The binder covered a mostly helical surface of a bacterial four-helix bundle protein, where leucine, phenylalanine and methionine side chains lay among serines, asparagines and charged residues. The starting minibinder, 64 residues long, met this surface with its second helix and one loop. All structures and outcomes described here were computed, and none was measured experimentally.

Target sequence: MGVSIVSKTNFKELKIWQIAKDIAVDVYKITDSSSIKNDFSLRDQMRRAAVSIASNIAEGNDRESNKEFIRFLYISKGSCSELITQLMIAKEIGYIGSIEADALEEKIQKASQMIGSLIKSLYKLVNE

Starting binder sequence: MSPEKLAQVVIQLAKVVDPSNDDALEAYASFIYSRLKRDYGLNGITIDETRELTKKAIAINKAQ

Computed backbone of the complex, before any changes:
């Protein structure tokens, strides 16, 4: 007698995915402002980096191997760093105000730290 | 799944966790929650219950 295991959207239950998805929504809103919306290059790069954080978490989770999950979580952390860099550029050139930029940076840093914590635990689990 | 089996599963999954803050605990507890549902078919547990079990399991693992 087999047990059916169905986890088609199981990544939605991960806190890191929820935060990453919220960050992507925030990036879309902040890059839709009049100051940045006509800079298609920077706007589109920021949006791609933001979506990549959540997308790689979801893809890694669906691989079902903890070793593969770690690999995708590292890619997500890389996208966090990329987005922070782009956000700081947007702030410095005046596209995004300091209050909004700092709040969003803090959220991205929190997500990156949470992803890093999970990687550390999963890495020990894989080596045990 | 019996309560005994559930506790043992959570203890094993939490064996390598070192939650230095609430954010680290949240990341790992939600991972355990996801795995309990996906791999063990445990659909009656809540995220809050899983968080409390994870804290308990961490304390047990540290005492050993």
């Amino acid at each position: 007698m087999g047990v059916s295991i169905v986890s088609k959207t199981n990544f939605k239950e991960l806190k890191i995915w929820q935060i990453a998805k919220d960050i992507a929504v925030d990036v879309y809103k902040i890059t839709d402002s009049s100051s940045i919306k006509n800079d298609f290059s920077l706007r589109d790069q920021m949006r791609r980096a933001a979506v990549s954080i959540a997308s790689n978490i979801a893809e890694g989770n669906d691989r079902e191997s903890n070793k593969e999950f770690i690999r995708f979580l590292y890619i997500s952390k890389g996208s966090c760093s990329e987005l922070i860099t782009q956000l700081m550029i947007a702030k410095e050139i005046g596209y995004i105000g300091s209050i909004e930029a700092d709040a969003l940076e803090e959220k991205i840093q929190k997500a990156s730290q949470m992803i890093g914590s999970l990687i550390k635990s999963l890495y020990k689990l894989v080596n045990e | 799944m019996s309560p005994e089996k559930l506790a043992q599963v959570v203890i094993q999954l939490a064996k390598v966790v070192d939650p230095s803050n609430d954010d680290a605990l949240e990341a790992y507890a939600s991972f355990i929650y996801s795995r309990l549902k996906r791999d063990y078919g445990l659909n009656g547990i809540t995220i809050d219950e899983t968080r409390e079990l994870t804290k308990k399991a961490i304390a047990i693992n540290k005492a050993q």

Each design was made from the best binder up to that point, called the parent. Edits always refer to binder residues.

## Design 1

Phe31Ser replaced a ring on the second helix that rested against target Phe69, Leu118 and Leu122. This binder was predicted to bind far more weakly than the parent, which was kept. No reliable bound arrangement emerged, probably because a small, polar serine could not cover that hydrophobic patch.

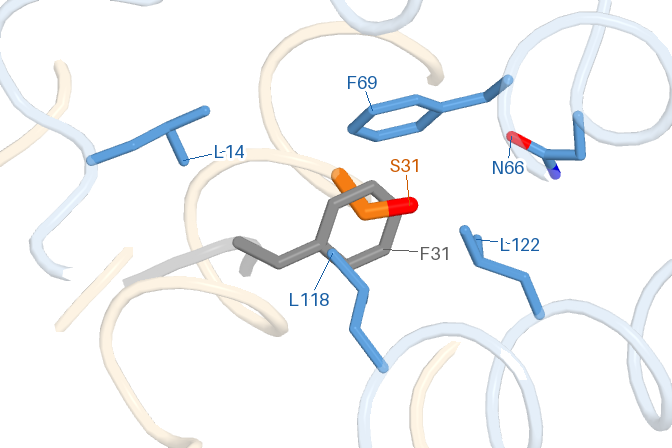
Phe31Ser near target Phe69, Leu118 and Leu122, with the old side chain gray, the new one orange and target residues blue. The close-ups each come from a single predicted structure, whose polar contacts are dashed; some don't hold up in repeat predictions, and the text doesn't count them.

## Design 2

Asp23Glu, Glu26Lys, Tyr33Asn and Arg35Leu changed the second helix. Asp23 had touched target Met114 and formed a salt bridge with Lys110, while Glu26 grazed target Lys15 and Met114. Tyr33 had lain against target Glu13, and Arg35 had hydrogen-bonded to target Asn61. The variant was expected to bind far less tightly than the parent and was dropped. Its placement was uncertain, and no single edit could be blamed.

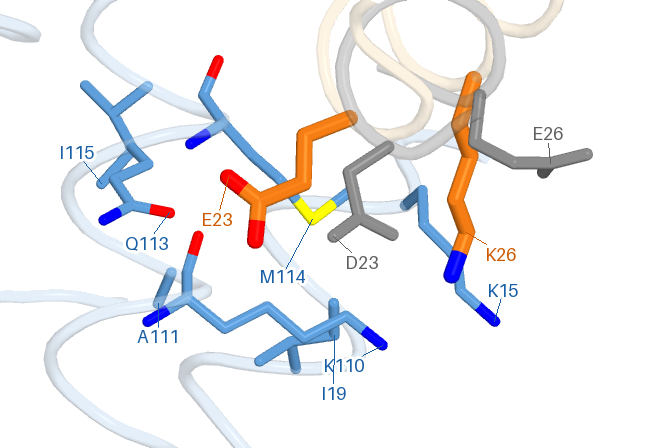
Asp23Glu and Glu26Lys, overlaid on the parent's pose, near target Lys15, Lys110 and Met114.

## Design 3

Phe31Val shortened the residue on the target's hydrophobic patch, and Asp39Phe replaced one that only brushed target Ile5. Their effect was to reduce predicted binding greatly, so the parent stayed. The new contacts were unresolved, but valine, though hydrophobic, may have lacked the reach of a ring.

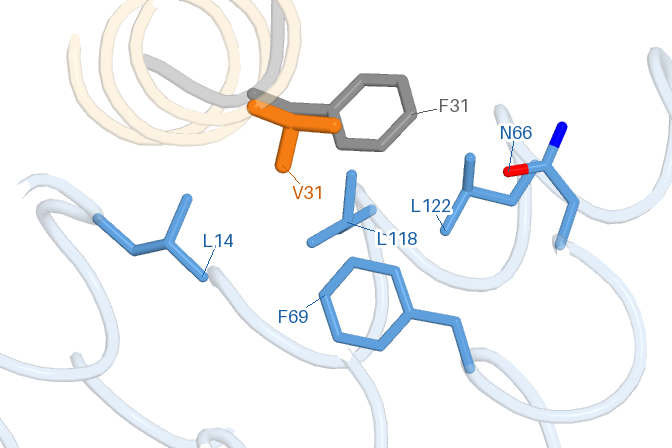
Phe31Val near target Phe69, Leu118 and Leu122.

## Design 4

Asp23Gly and Glu26Arg removed the acid paired with target Lys110 and the one near target Lys15. This binder was computed to bind much more weakly than the parent and was set aside. It could not be placed with confidence. Added positive charge near lysines, or a helix loosened by glycine, could have contributed.

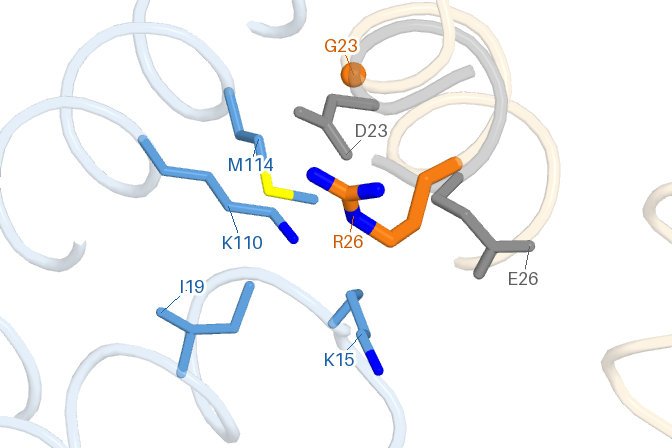
Asp23Gly and Glu26Arg, overlaid on the parent's pose, near target Lys15, Lys110 and Met114.

## Design 5

Val16Lys altered a loop residue lying against target Ser121, Lys124 and Leu125, and Asp23Val removed the partner of target Lys110. The variant was predicted to bind less tightly than the parent, which was retained. No dependable complex resulted. Repulsion from target Lys124 and loss of the salt bridge were both plausible causes.

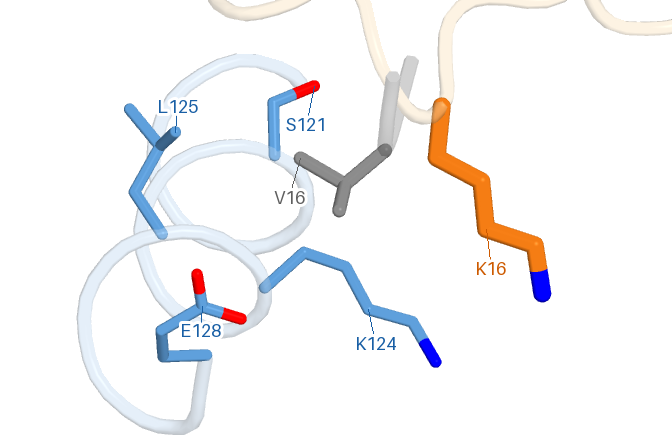
Val16Lys near target Ser121, Lys124 and Leu125.

## Design 6

Asp23Leu, Ala27Lys, Tyr28Thr and Phe31Tyr came together. Besides the salt bridge and the ring on the hydrophobic patch, they altered Ala27, which touched target Met114, and Tyr28, which touched target Leu118 and Ser121. Modelled binding fell sharply, and the parent remained. With no trustworthy geometry the cause was unclear, although a lysine might have been costly to bury against methionine.

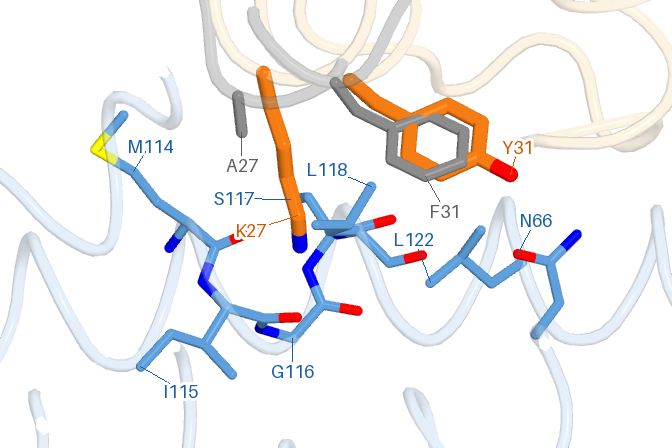
Phe31Tyr and Ala27Lys, overlaid on the parent's pose, near target Met114, Leu118 and Leu122.

## Design 7

Arg35Val, evaluated alone, removed the side chain hydrogen-bonded to target Asn61. This binder was predicted to bind far more weakly than the parent and was discarded. Its contacts could not be assigned, but the site probably needed the long, polar reach of arginine.

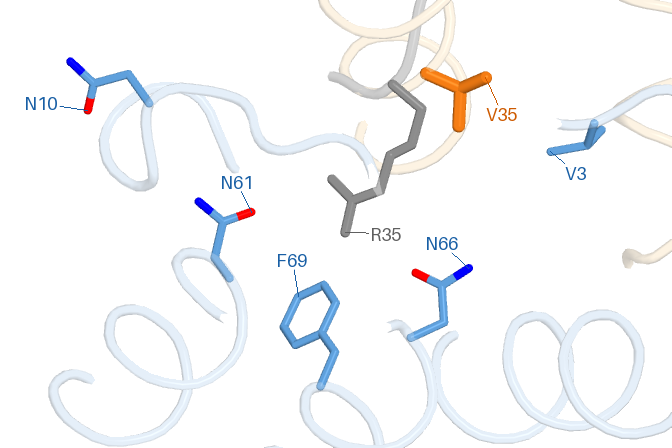
Arg35Val near target Asn61, Asn66 and Phe69.

## Design 8

Ala27Ile enlarged the residue against target Met114, and Phe31Tyr added a hydroxyl to the ring on the hydrophobic patch. The variant was expected to bind less tightly than the parent, which stood. No convincing bound structure was obtained. Crowding by isoleucine or burial of the hydroxyl might have been responsible.

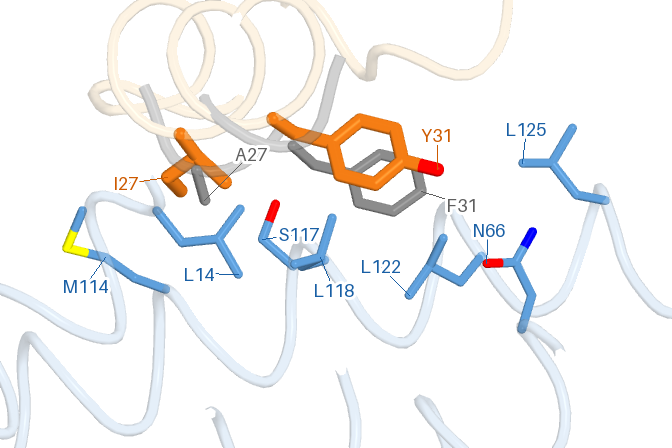
Phe31Tyr and Ala27Ile near target Met114, Leu118 and Leu122.

## Design 9

Tyr33Leu exchanged the ring lying against target Glu13 for a smaller, aliphatic side chain. The effect was a large improvement in predicted binding, and this design became the parent. Leu33 still touched target Glu13, while binder Glu26 settled against target Lys15 and binder Ser34 against target Leu14. Leucine may have let the helix seat more closely while preserving the contact.

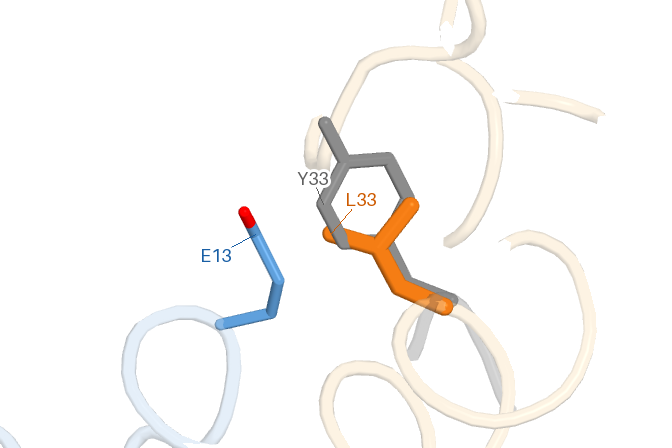
Tyr33Leu beside target Glu13.

## Design 10

Asp23Glu lengthened the acid paired with target Lys110, and Ser34Tyr replaced a serine that hydrogen-bonded to target Asn10 and touched Leu14. This binder was computed to bind much more weakly than the parent and was not kept. Its position was poorly defined. Tyrosine may have been too bulky, though an altered salt bridge could also have mattered.

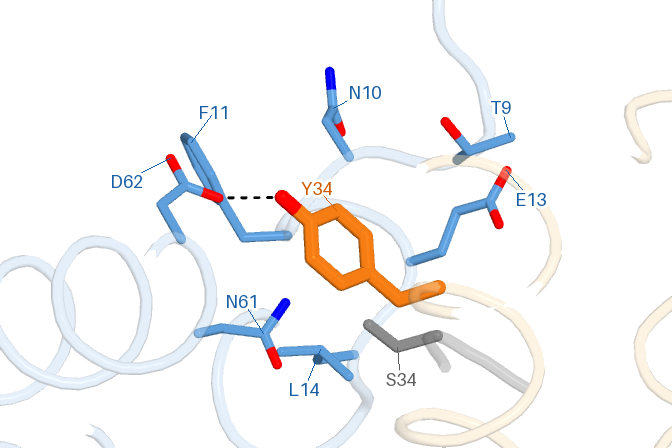
Ser34Tyr near target Asn10, Glu13 and Leu14.

## Design 11

Arg35Ile put a branched hydrocarbon in place of the hydrogen-bond partner of target Asn61. The variant was predicted to bind far less tightly than the parent, which was retained. As with valine, no reliable complex emerged, suggesting that extra hydrophobic bulk could not replace arginine's polar tip.

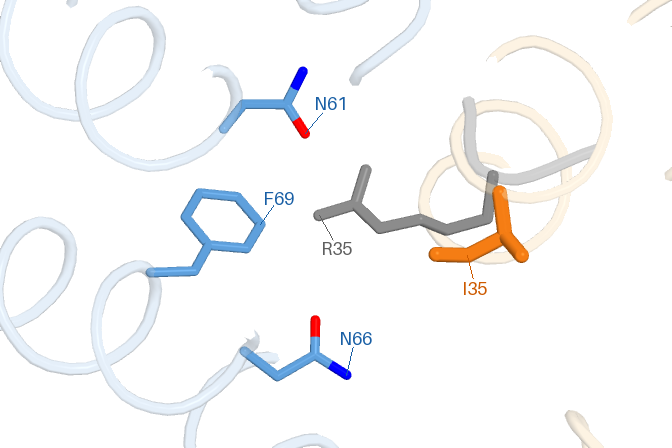
Arg35Ile, overlaid on the parent's pose, near target Asn61, Asn66 and Phe69.

## Design 12

Ser34Val and Arg38Thr changed two neighbours of target Asn10. Ser34 had also touched target Leu14, and Arg38 had hydrogen-bonded to the backbone of target Asn61. The pair improved predicted binding over the parent, and both were carried forward.

Val34 rested against target Glu13 and Leu14, whereas Thr38 made no consistent contact. Binder Arg35 switched its hydrogen bond from target Asn61 to Asn66, and binder Lys37 lost its packing against target Glu13. Better nonpolar packing by valine was a possible reason, but this design did not separate the edits.

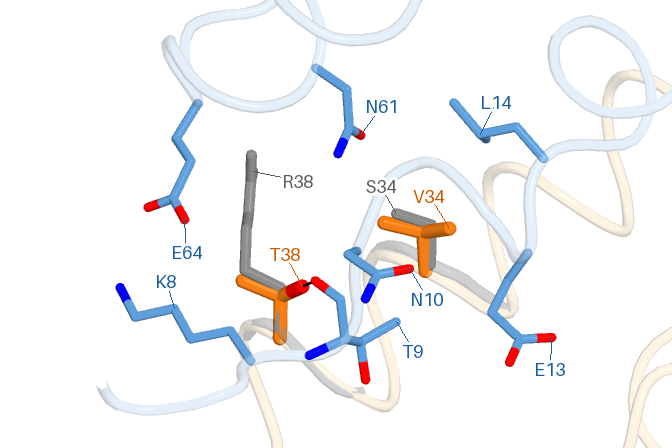
Ser34Val and Arg38Thr near target Asn10, Glu13, Leu14 and Asn61.

## Design 13

Val34Leu added one carbon to the residue against target Glu13 and Leu14. This binder was expected to bind far more weakly than the parent, so valine stayed. The variant could not be placed reliably, and the loss suggested a space too tight for leucine.

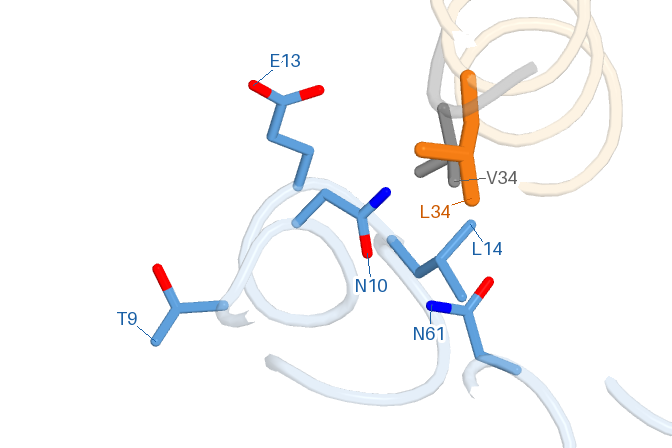
Val34Leu near target Asn10, Glu13 and Leu14.

## Design 14

Val16Gly removed the loop side chain that, in this parent, touched target Lys124 and Leu125. The variant was predicted to bind more tightly and became the parent. Gly16 only grazed target Lys124, so the contacts did not explain the gain. Glycine may have allowed a more relaxed loop conformation.

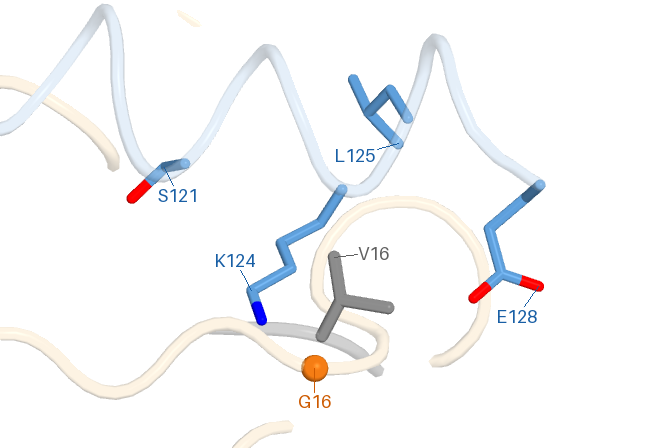
Val16Gly near target Ser121, Lys124 and Leu125.

## Design 15

Leu13Val, Gly16Glu, Asp23Trp and Ala27Gln were combined. Leu13, in the first helix, had brushed target Leu125, and Gly16 had brushed target Lys124. Asp23 and Ala27 had both met target Met114, with Asp23 also pairing with target Lys110. The edits greatly reduced computed binding relative to the parent and were dropped. The new interface was unresolved, but crowding near the methionine and loss of the salt bridge were possible causes.

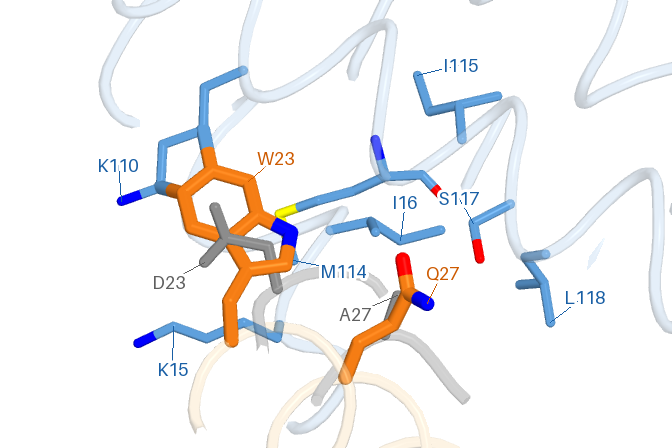
Ala27Gln and Asp23Trp near target Lys110, Met114 and Leu118.

## Design 16

Thr38Arg restored arginine in place of a threonine that, in this parent, hydrogen-bonded to target Asn10. This binder was predicted to bind about as strongly as the parent, which was kept. Arg38 hydrogen-bonded to the backbone of target Asn61, and binder Asn43 gained contact with target Val6. One hydrogen bond seemed to substitute for another, and the tie pointed to Ser34Val as the likelier source of the gain in design 12.

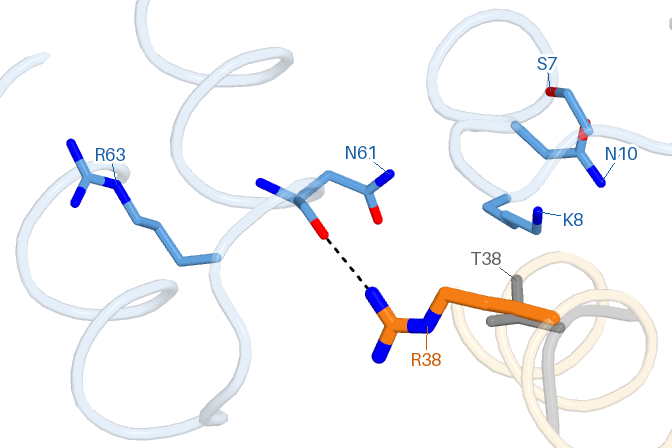
Thr38Arg near target Asn10 and Asn61.

## Design 17

Lys5Glu, Tyr28Asn, Phe31Trp and Thr38Arg were made together. Lys5, in the first helix, had no lasting target contact, and Tyr28 lay against target Leu118 and Ser121. Phe31 covered target Phe69, Leu118, Leu122 and Leu125, while Thr38 hydrogen-bonded to target Asn10. The variant was computed to bind more tightly than the parent and replaced it.

Asn28 hydrogen-bonded to target Ser117 and Ser121, and Trp31 kept the old ring's contacts while extending to target Leu14. Arg38 lay against target Glu64, and Glu5 still had no steady partner. Binder Gly16 gained a backbone hydrogen bond to target Ser121, which binder Val17 no longer touched, and binder Lys37 again packed against target Glu13. The broader ring and new hydrogen bonds may both have helped, but no edit could be credited alone.

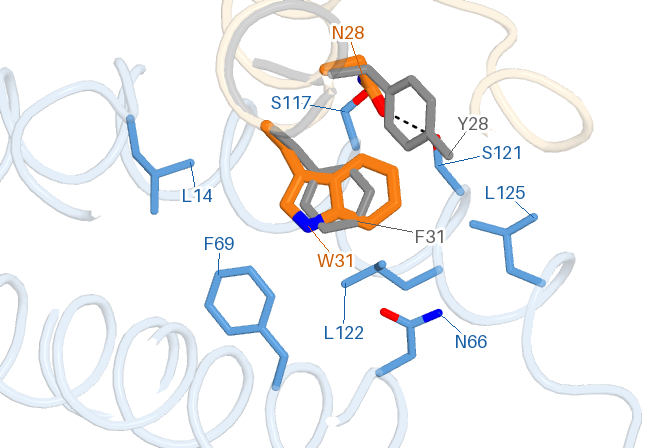
Phe31Trp and Tyr28Asn near target Leu14, Phe69, Ser117 and Ser121.

## Design 18

The edits were Gly16Trp, Asp23Met, Leu33Val and Val34His. The Gly16 backbone had bonded to target Ser121, Asp23 had paired with target Lys110, Leu33 had touched target Glu13, and Val34 had sat among target Asn10, Glu13 and Leu14. The result was a steep fall in predicted binding, and the parent was retained.

Trp16 lay against target Ser121, Lys124 and Leu125 and hydrogen-bonded to target Glu128, which also formed a salt bridge with binder Lys15. His34 hydrogen-bonded to target Glu13 and Asn61. However, Met23 touched target Lys110, Gln113 and Met114 without a salt bridge, Val33 lost steady contact, and binder Asn28 lost its bond to target Ser117. These losses, perhaps with crowding by histidine, seemed to outweigh the added contacts.

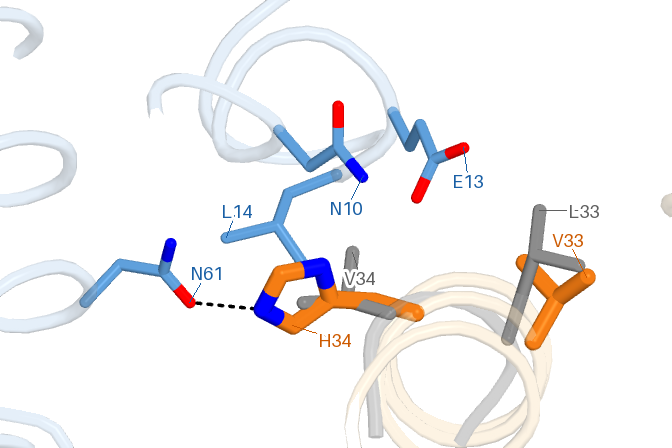
Val34His and Leu33Val near target Asn10, Glu13, Leu14 and Asn61.

## The final binder

Design 17 was the best overall, with a confidently modelled interface and far stronger predicted binding than the start. It carried Lys5Glu, Val16Gly, Tyr28Asn, Phe31Trp, Tyr33Leu and Ser34Val, with position 38 back at its original arginine.

Final binder sequence: MSPEELAQVVIQLAKGVDPSNDDALEANASWILVRLKRDYGLNGITIDETRELTKKAIAINKAQ

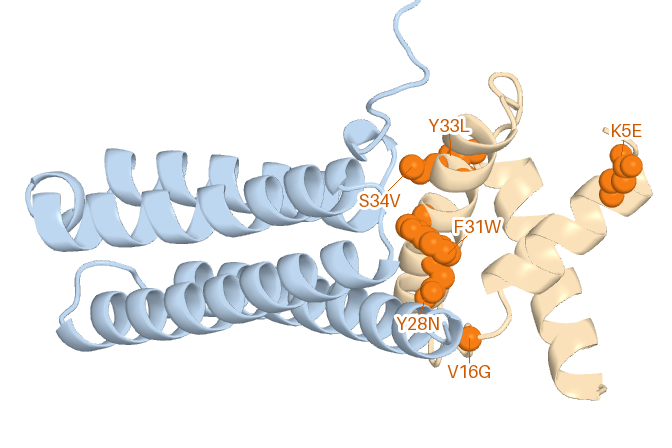
The whole final complex, with the target pale blue, the binder pale orange and side chains that differ from the start as orange spheres.

The predictions favored a helix anchored by a large aromatic residue, phenylalanine or tryptophan, at binder position 31, over target Phe69, Leu118 and Leu122. Nearby they favored leucine at 33 against target Glu13, a compact valine at 34 against target Leu14, and arginine at 35 to reach target Asn61 or Asn66. Glycine was preferred at loop position 16, while position 38 accepted threonine or arginine.

Support was less direct for aspartate at binder position 23 opposite target Lys110, alanine at 27 against target Met114, and asparagine at 28 beside the target serines, because these positions changed only in combinations. Binder Ser30, hydrogen-bonded to the backbone of target Lys15, and binder Lys37, paired with target Glu13, were never varied. The predictions argued most clearly against a small polar residue at binder position 31, a side chain larger than valine at 34, and a hydrophobic replacement for arginine at 35.